# Minibinder Design Against the OAS1 Domain: A Mutant-by-Mutant Review

The target is the 2'-5'-oligoadenylate synthetase 1 domain-containing protein from Amniota, a relative of the enzymes that sense double-stranded RNA in antiviral defense. The chain modelled here may be one domain of it. Structures and binding effects alike were computed, the effects by comparing how a prediction model rated each interface; nothing was measured.

Target sequence: MIHWFKTSFANSTEENKFPRLPSSYTVELLTIHLWELAGKPLLFSLVQGMRAVLKLLVRYAEIEVVWHRHYHPKFPIFVKVKQKHTRPFILDPANPTVNVCDTCNAWDEVALVARHSLLKPLFSGVRAEPPWLFTDDW

The site is a mostly greasy surface built from helices and the loops between them. L21, V27, I32, W35, F44, L46, M50, L54, V113 and L122 supply the hydrophobic area, while S24, E28, T31 and K120 offer polar or charged partners.

The binder is a 67-residue minibinder with three helices. Helix 3 lay along the greasy surface, helix 2 and the loop after it covered L42 to V47, and D26, in the loop after helix 1, formed a salt bridge with K120.

Starting design: MKDFKDMTDEELEELARKIARAALSDDSDSGAEAVKILDKYSPSSDNPGEVSLKLMHPLLKVLFKAS

This is the structural model for those sequences.
Amino acid sequence: MIHWFKTSFANSTEENKFPRLPSSYTVELLTIHLWELAGKPLLFSLVQGMRAVLKLLVRYAEIEVVWHRHYHPKFPIFVKVKQKHTRPFILDPANPTVNVCDTCNAWDEVALVARHSLLKPLFSGVRAEPPWLFTDDW
Amino acid sequence: MKDFKDMTDEELEELARKIARAALSDDSDSGAEAVKILDKYSPSSDNPGEVSLKLMHPLLKVLFKAS
């Protein structure tokens, strides 16, 4: 009551309905994307994968993921979706009209958290190793 | 090493708790121990979505909340 009532300044339940974090589906697709960029390694290194996800989230404005085996890049739908959607941009492999990243409106906060997390001791001694060397440029 | 898909839900929760404790810690020894734990548990390539669902997304939520 008081907490919802203190949000009466916000008087709208909508502020608590806006996602602050990427959906689990968005993180799932991003993880699969990074696994594919790494060459689909037979063993998915958890520490390298976590590090890669966080580094990419720092650079969320550069995220542009499409699933070429499910979409042809010159279809008009693909062109329209790419033109209309802001970054980050991850197309739903099941529905090319949907950018799954639209569920998160707090990408600057996500990037800040990702940057701070990479500075924690968990990652401070972690270096990219094959096949994750491409993340060194990030 | 134990494949991620062979872990029980309880084993996955315990792994996530250990990693979350290390992720929130400013102690370098805790970080190094977490890296050793992560290196021990490398899931097969056919489950990257499950890795994200069971581990990475919950850990991201913990890291976001702690900031």
């Amino acid at each position: 009551m008081i907490h919802w009532f203190k949000t009466s300044f916000a008087n709208s339940t909508e502020e608590n309905k806006f996602p602050r974090l990427p959906s689990s589906y968005t993180v799932e697709l991003l993880t699969i994307h990074l696994w594919e960029l790494a060459g689909k390694p037979l063993l998915f290194s958890l520490v390298q994968g976590m590090r890669a996800v966080l580094k990419l989230l720092v650079r969320y404005a550069e995220i542009e993921v499409v699933w070429h085996r499910h979409y042809h890049p010159k279809f008009p739908i693909f062109v329209k979706v790419k033109q209309k959607h802001t970054r980050p941009f991850i197309l739903d492999p099941a529905n090319p009209t949907v950018n799954v990243c639209d569920t998160c409106n707090a990408w600057d906060e996500v990037a800040l958290v990702a940057r701070h997390s990479l500075l924690k001791p968990l990652f401070s001694g972690v270096r990219a190793e094959p096949p994750w060397l491409f993340t060194d440029d990030w | 090493m134990k494949d991620f898909k062979d872990m029980t839900d309880e084993e996955l929760e315990e792994l996530a708790r250990k990693i979350a404790r290390a992720a929130l810690s400013d102690d370098s020894d805790s970080g190094a121990e977490a890296v050793k734990i992560l290196d021990k548990y490398s899931p097969s390539s056919d489950n990257p979505g499950e890795v994200s669902l069971k581990l990475m997304h919950p850990l991201l939520k913990v890291l976001f909340k702690a900031s």

Each mutant below was built on the parent, meaning the best design so far.

## 1. A22D and A23S

Both mutations sat on helix 1 of the binder. A22 only grazed the target's L122, and A23 came near K120 and L122.

The A22D/A23S mutant should bind the target less avidly than the parent, by prediction, so the parent stayed. The model could not place this mutant reliably, which leaves no new contacts to read. One plausible reason is that D22 put a charge beside greasy L122.

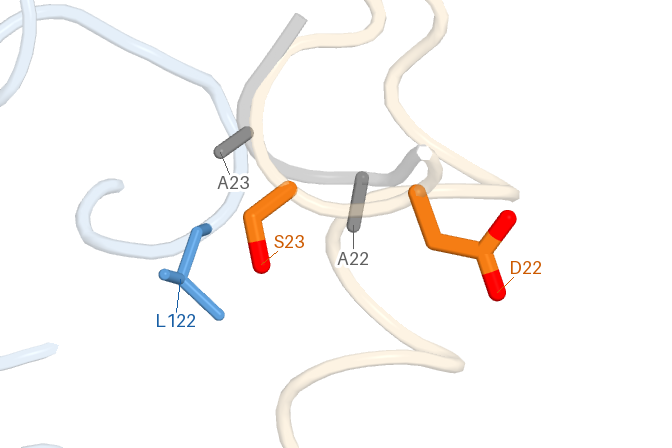
Binder mutations A22D and A23S near target residue L122, with the old side chains in gray, the new ones in orange and the target's residues in blue. The close-ups each come from a single predicted structure, whose polar contacts are dashed; the text counts only contacts that most of the models share.

## 2. S45N and M56L

S45, in the loop before helix 3, lay against the target's W35 and L42 and shared a backbone-to-backbone hydrogen bond with L42. M56, on helix 3, touched F44, G49 and M50.

Carrying S45N and M56L, the binder was predicted to bind worse than the parent, which was kept. The complex was not modelled with confidence. Leucine is about as greasy as methionine, so hydrophobicity alone does not explain the drop, and the two mutations cannot be separated.

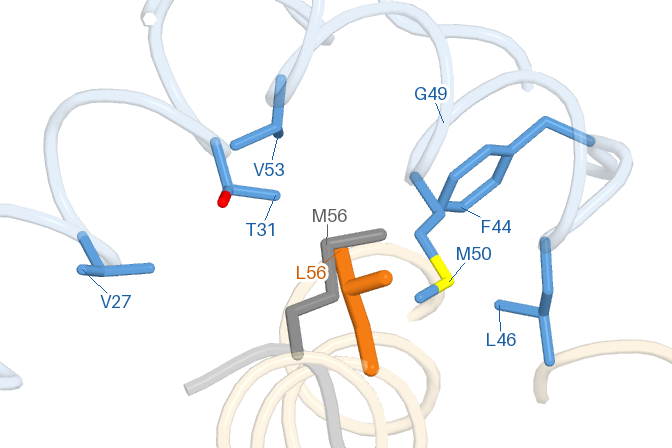
Binder mutation M56L among target residues F44, L46, G49 and M50.

## 3. D26L and K61L

D26 held the salt bridge with the target's K120. K61, on helix 3, rested its side chain on L21.

With D26L and K61L, the predicted affinity of the binder for the target stayed about where it was, and the mutant was not carried forward. L26 had only slight contact with P121, and L61 had no lasting contact. The binder also shifted: S42 gained a hydrogen bond to the backbone of L46, L53 reached W35 and H57 reached E28, while L38 lost L46, S45 lost W35 and P43 lost its backbone bond with F44. Leucine cannot form a salt bridge, but these gains may have offset that loss.

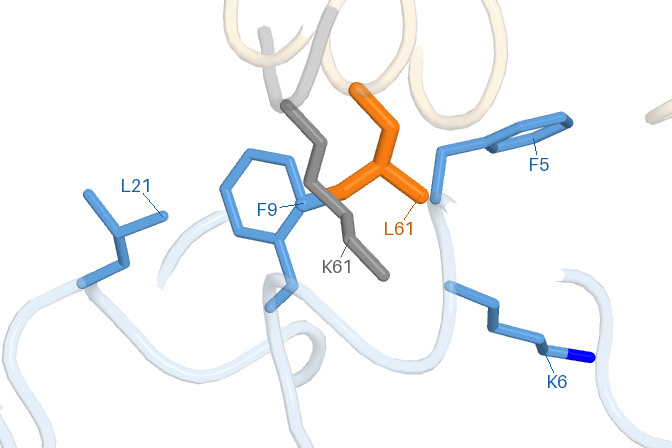
Binder mutation K61L near target residues F5, F9 and L21.

## 4. D26E and L63R

D26 was again the salt-bridge partner of K120. L63, late in helix 3, brushed the target's V113 and S117.

It is D26E with L63R whose consequences are reported here: predicted binding worsened greatly, and the parent stood. No trustworthy pose emerged. Glutamate keeps the negative charge of aspartate, so the likelier problem is R63, a long charged side chain beside V113, though the pair was never split.

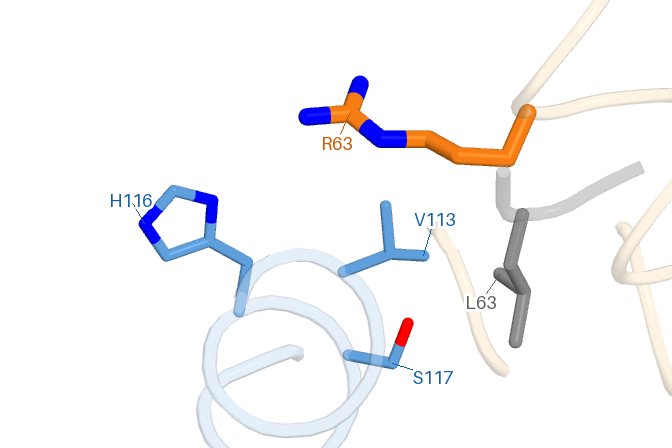
Binder mutation L63R, laid onto the earlier design's pose, near target residues V113, H116 and S117.

## 5. S28D and H57F

S28, at the start of helix 2, skimmed the target's P121. H57, on helix 3, lay against S24 and V27.

The S28D/H57F mutant should bind the target less avidly than the parent, according to the model, and was dropped. The prediction gave no dependable arrangement. Phenylalanine might have been expected to suit V27, but it offers nothing polar to S24; which mutation did the harm is unknown.

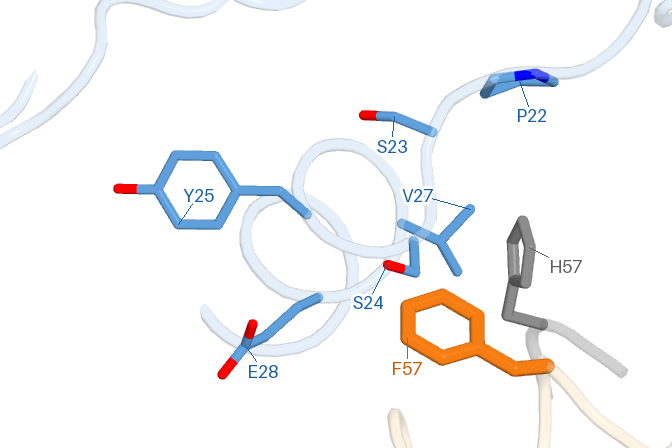
Binder mutation H57F, laid onto the earlier design's pose, near target residues S24, V27 and E28.

## 6. H57Y and L60G

H57 still touched S24 and V27 of the target. L60, one helical turn further along, packed against L54.

Carrying H57Y and L60G, the binder was predicted to bind worse than the parent, which remained in place. Its pose was too uncertain to interpret. Glycine has no side chain to cover L54 and tends to loosen a helix, so L60G is a reasonable suspect, with the share of H57Y unresolved.

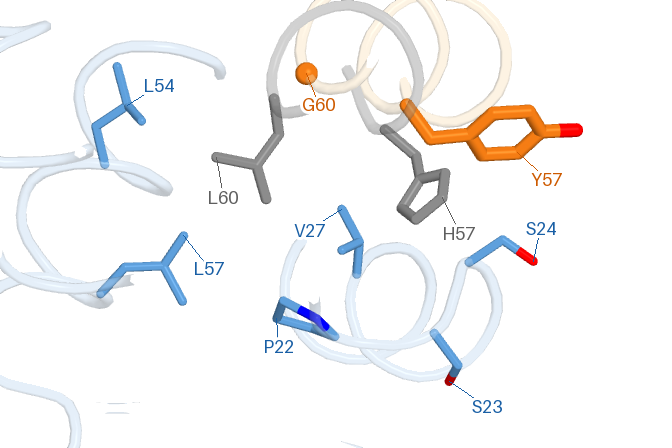
Binder mutations H57Y and L60G, laid onto the earlier design's pose, near target residues S24, V27, L54 and L57.

## 7. Y41A and F64L

Y41, at the end of helix 2, had slight contact with the target's L46. F64, near the end of helix 3, packed between L21 and V113.

With Y41A and F64L, the predicted affinity of the binder for the target fell, and the parent was retained. The model did not settle on a reliable complex. Both mutations removed an aromatic ring, which probably left less surface to cover L46, L21 and V113.

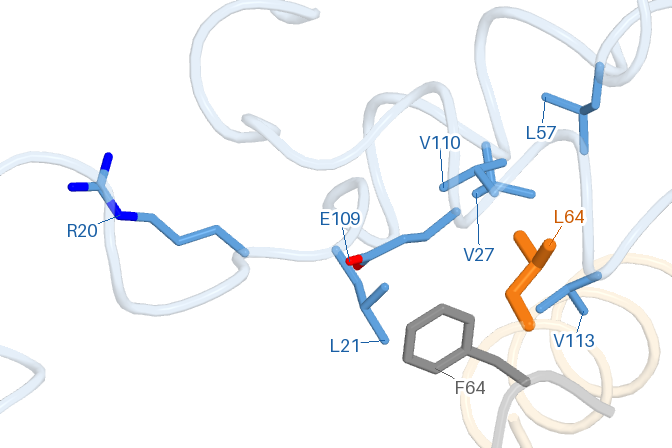
Binder mutation F64L near target residues L21, L57, V110 and V113.

## 8. H57S and K61T

H57 touched S24 and V27 of the target, and K61 lay along L21.

It is H57S with K61T whose consequences are reported here: predicted binding improved, and this mutant became the new parent. S57 kept both of the histidine's contacts, and T61 held L21 while adding F5. M56 lost F44. Threonine's small, uncharged side chain may suit F5 and L21, although leucine, also uncharged, had brought no gain there in its own pair.

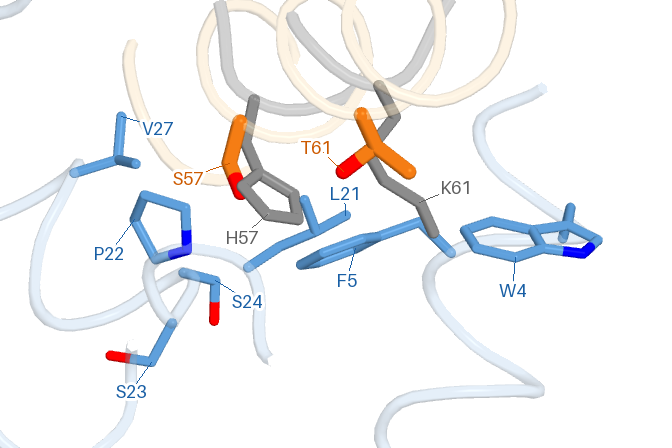
Binder mutations H57S and K61T near target residues F5, L21, S24 and V27.

## 9. V51M and L60F

In the new parent, V51 on helix 3 packed on the target's F44, and L60 touched V27 and L57.

The V51M/L60F mutant should bind the target far more avidly than the parent, by prediction, and it took over as parent. M51 had no lasting contact, whereas F60 reached V27, M50, V53 and L54. Elsewhere, the backbone of A23 bonded to S117, S42 bonded to the backbone of L46, and M56 gained L46 as L55 lost it. The larger, greasy ring at 60 probably covered more of the hydrophobic pocket, though the pair was not tested apart.

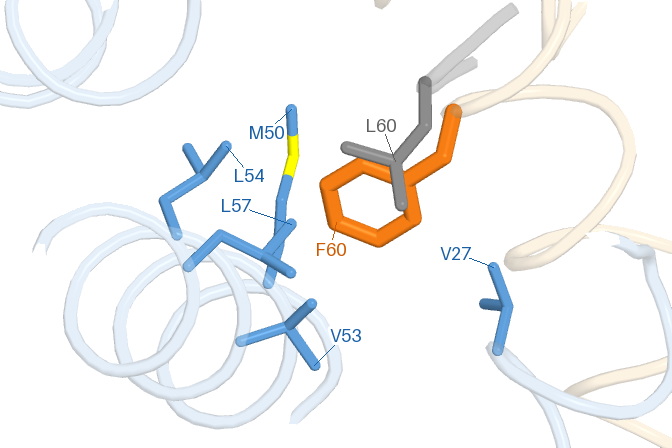
Binder mutation L60F among target residues V27, M50, V53, L54 and L57.

## 10. A22M and S28E

A22 grazed the target's K120 and L122, and S28 skimmed P121.

Carrying A22M and S28E, the binder was predicted to bind worse than the parent, which was kept. M22 still only grazed L122, while E28 packed on P121. In exchange, I19 lost M50, A23 lost its backbone bond to S117, and L63 lost V113. The longer side chains may have disturbed the fit of helix 1.

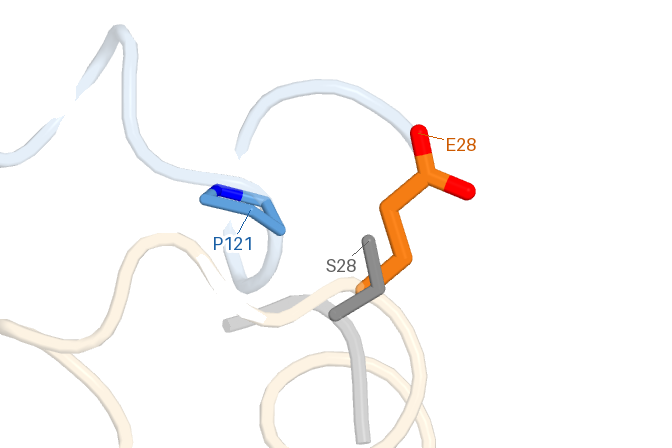
Binder mutation S28E near target residue P121.

## 11. L24E and D26Q

L24, at the end of helix 1, came near the target's V113, S117 and K120. D26 held its salt bridge with K120.

With L24E and D26Q, the predicted affinity of the binder for the target fell, so the parent remained. E24 and Q26 had only slight contact with K120, and Q26 also skimmed P121. The backbone of A23 now bonded to K120 instead of S117; A22 gained L122 as A34 lost it, and L38 gained M50 as I19 lost it. Glutamine is uncharged, so the loss of the salt bridge is the likeliest cost.

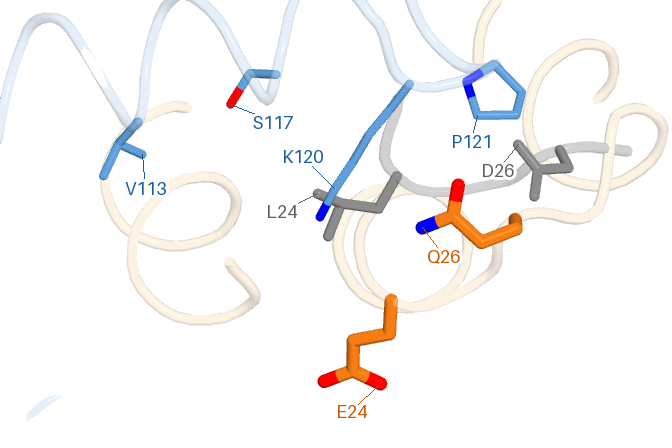
Binder mutations L24E and D26Q near target residues V113, S117, K120 and P121.

## 12. D26H and L38R

D26 paired with K120, and L38, on helix 2, packed on the target's L46 and V47.

It is D26H with L38R whose consequences are reported here: predicted binding worsened greatly, and the parent held its place. H26 kept a hydrogen bond to K120 but no salt bridge. The binder shifted as R38 packed on V47, L122 and V126 and bonded to the backbones of L122 and S124. Contacts from I19 to M50 and A34 to L122 disappeared, as did A23's bond to S117. New hydrogen bonds evidently did not compensate, perhaps because a charged side chain had replaced a greasy one.

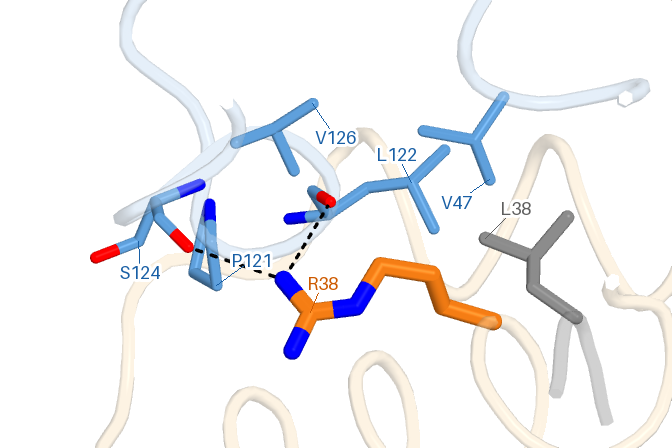
Binder mutation L38R, with the old binder laid onto the new pose, near target residues V47, L122, S124 and V126.

## 13. M51F and F60P

M51 had no lasting contact with the target. F60 filled the space between V27, M50, V53 and L54.

The M51F/F60P mutant should bind the target far less avidly than the parent, the model suggested, and it was set aside. No confident complex was found. Proline disrupts helices and is much smaller than phenylalanine, so F60P is the likelier cause.

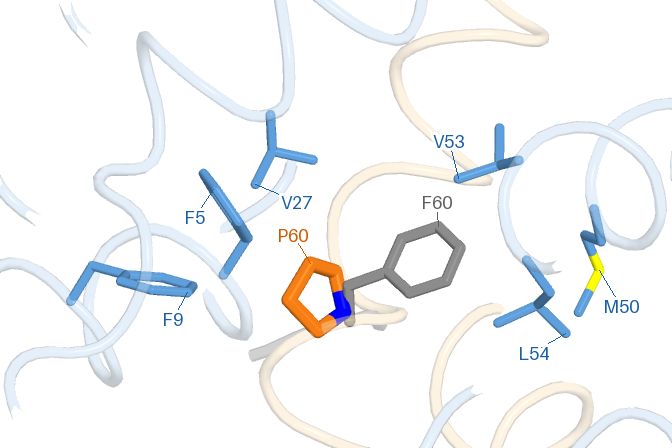
Binder mutation F60P among target residues V27, M50, V53 and L54.

## 14. L59W and F60Y

L59 packed on the target's M50, next to F60 with its contacts to V27, M50, V53 and L54.

Carrying L59W and F60Y, the binder was predicted to bind worse than the parent, which stayed. W59 covered M50, L54 and F123, but Y60 kept only V27 and V53. L38 gained M50 while I19 lost it. Tyrosine's polar hydroxyl may fit poorly in so greasy a pocket.

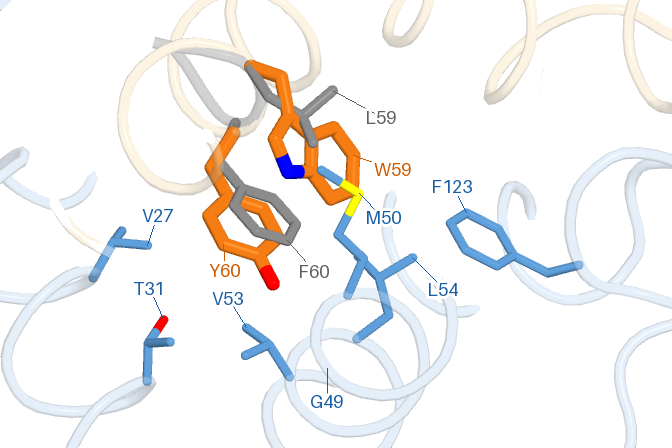
Binder mutations L59W and F60Y near target residues V27, M50, V53, L54 and F123.

## 15. S44R and G49V

S44, in the loop before helix 3, brushed the target's L42 and L43. G49, at the start of that helix, had no lasting contact.

With S44R and G49V, the predicted affinity of the binder for the target rose, and this mutant became the parent. R44 packed on L43, V49 covered T31, I32, W35 and F44, and S57 gained a hydrogen bond to E28. Valine probably helped by putting a greasy side chain where glycine had none, though R44 may have contributed.

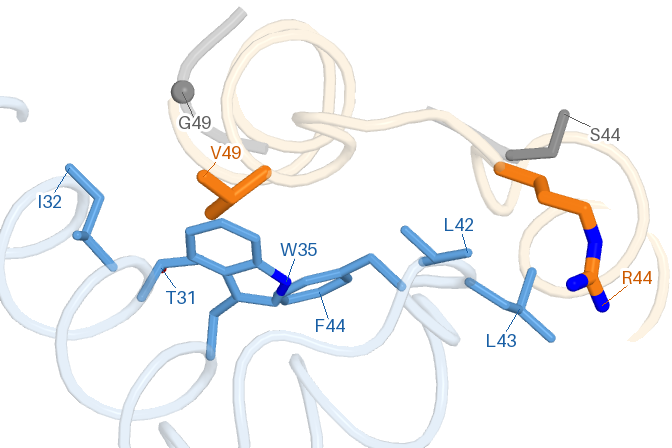
Binder mutations S44R and G49V, with the old binder laid onto the new pose, near target residues T31, I32, W35, L43 and F44.

## 16. M56L and F60G

M56 touched the target's L46, G49 and M50, and F60 its usual four residues.

It is M56L with F60G whose consequences are reported here: predicted binding worsened, and the parent was kept. L56 still packed on F44, L46 and M50, but G60 touched nothing lastingly. The bare glycine probably left the pocket around V27 and L54 poorly filled.

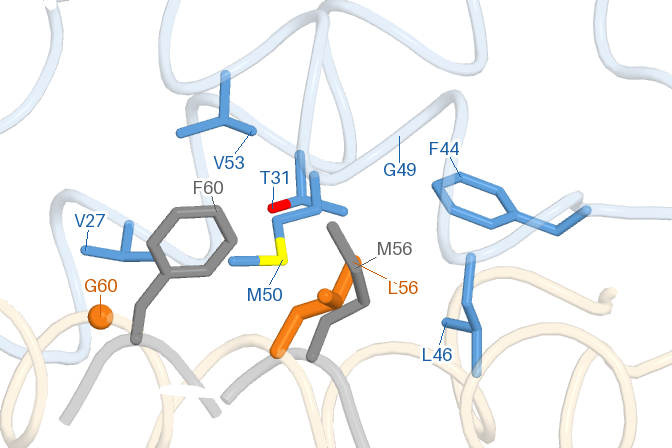
Binder mutations M56L and F60G among target residues V27, F44, L46, M50 and L54.

## The final design

The best design was the S44R/G49V mutant, which also carried H57S, K61T, V51M and L60F. It was predicted to bind far better than the starting design, with a confidently modelled interface.

Final design: MKDFKDMTDEELEELARKIARAALSDDSDSGAEAVKILDKYSPRSDNPVEMSLKLMSPLFTVLFKAS

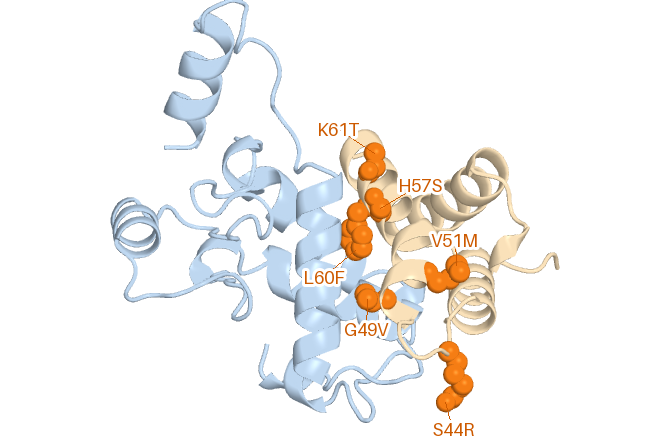
The whole final complex, with the target in pale blue, the binder in pale orange and the side chains that differ from the start as orange spheres.

## What this target wants from a binder

The predictions favor a greasy helix 3 with a large aromatic at its center. Position 60 is the clearest case: phenylalanine arrived with the largest gain, while tyrosine, proline and glycine all came in pairs that lost ground. F64, against L21, L57, V110 and V113, also looks worth keeping, as does M56, since both pairs containing M56L fared worse. Valine at 49 suits the patch around I32 and W35.

At position 57, next to S24, V27 and E28, small and polar serine came with a gain, and the aromatics with losses. Threonine at 61 shared that gain.

On the other helices, L38 should stay greasy against L46 and V47, and A22 and A23 are best left small. D26 is the sensible default opposite K120: its glutamate, glutamine and histidine pairs all fell, though the leucine pair held level.

What to avoid is charge facing the greasy surface, as at 38 and 63, and glycine or proline in the middle of helix 3. Most mutations were tested in pairs, so testing them singly would be the most useful next step.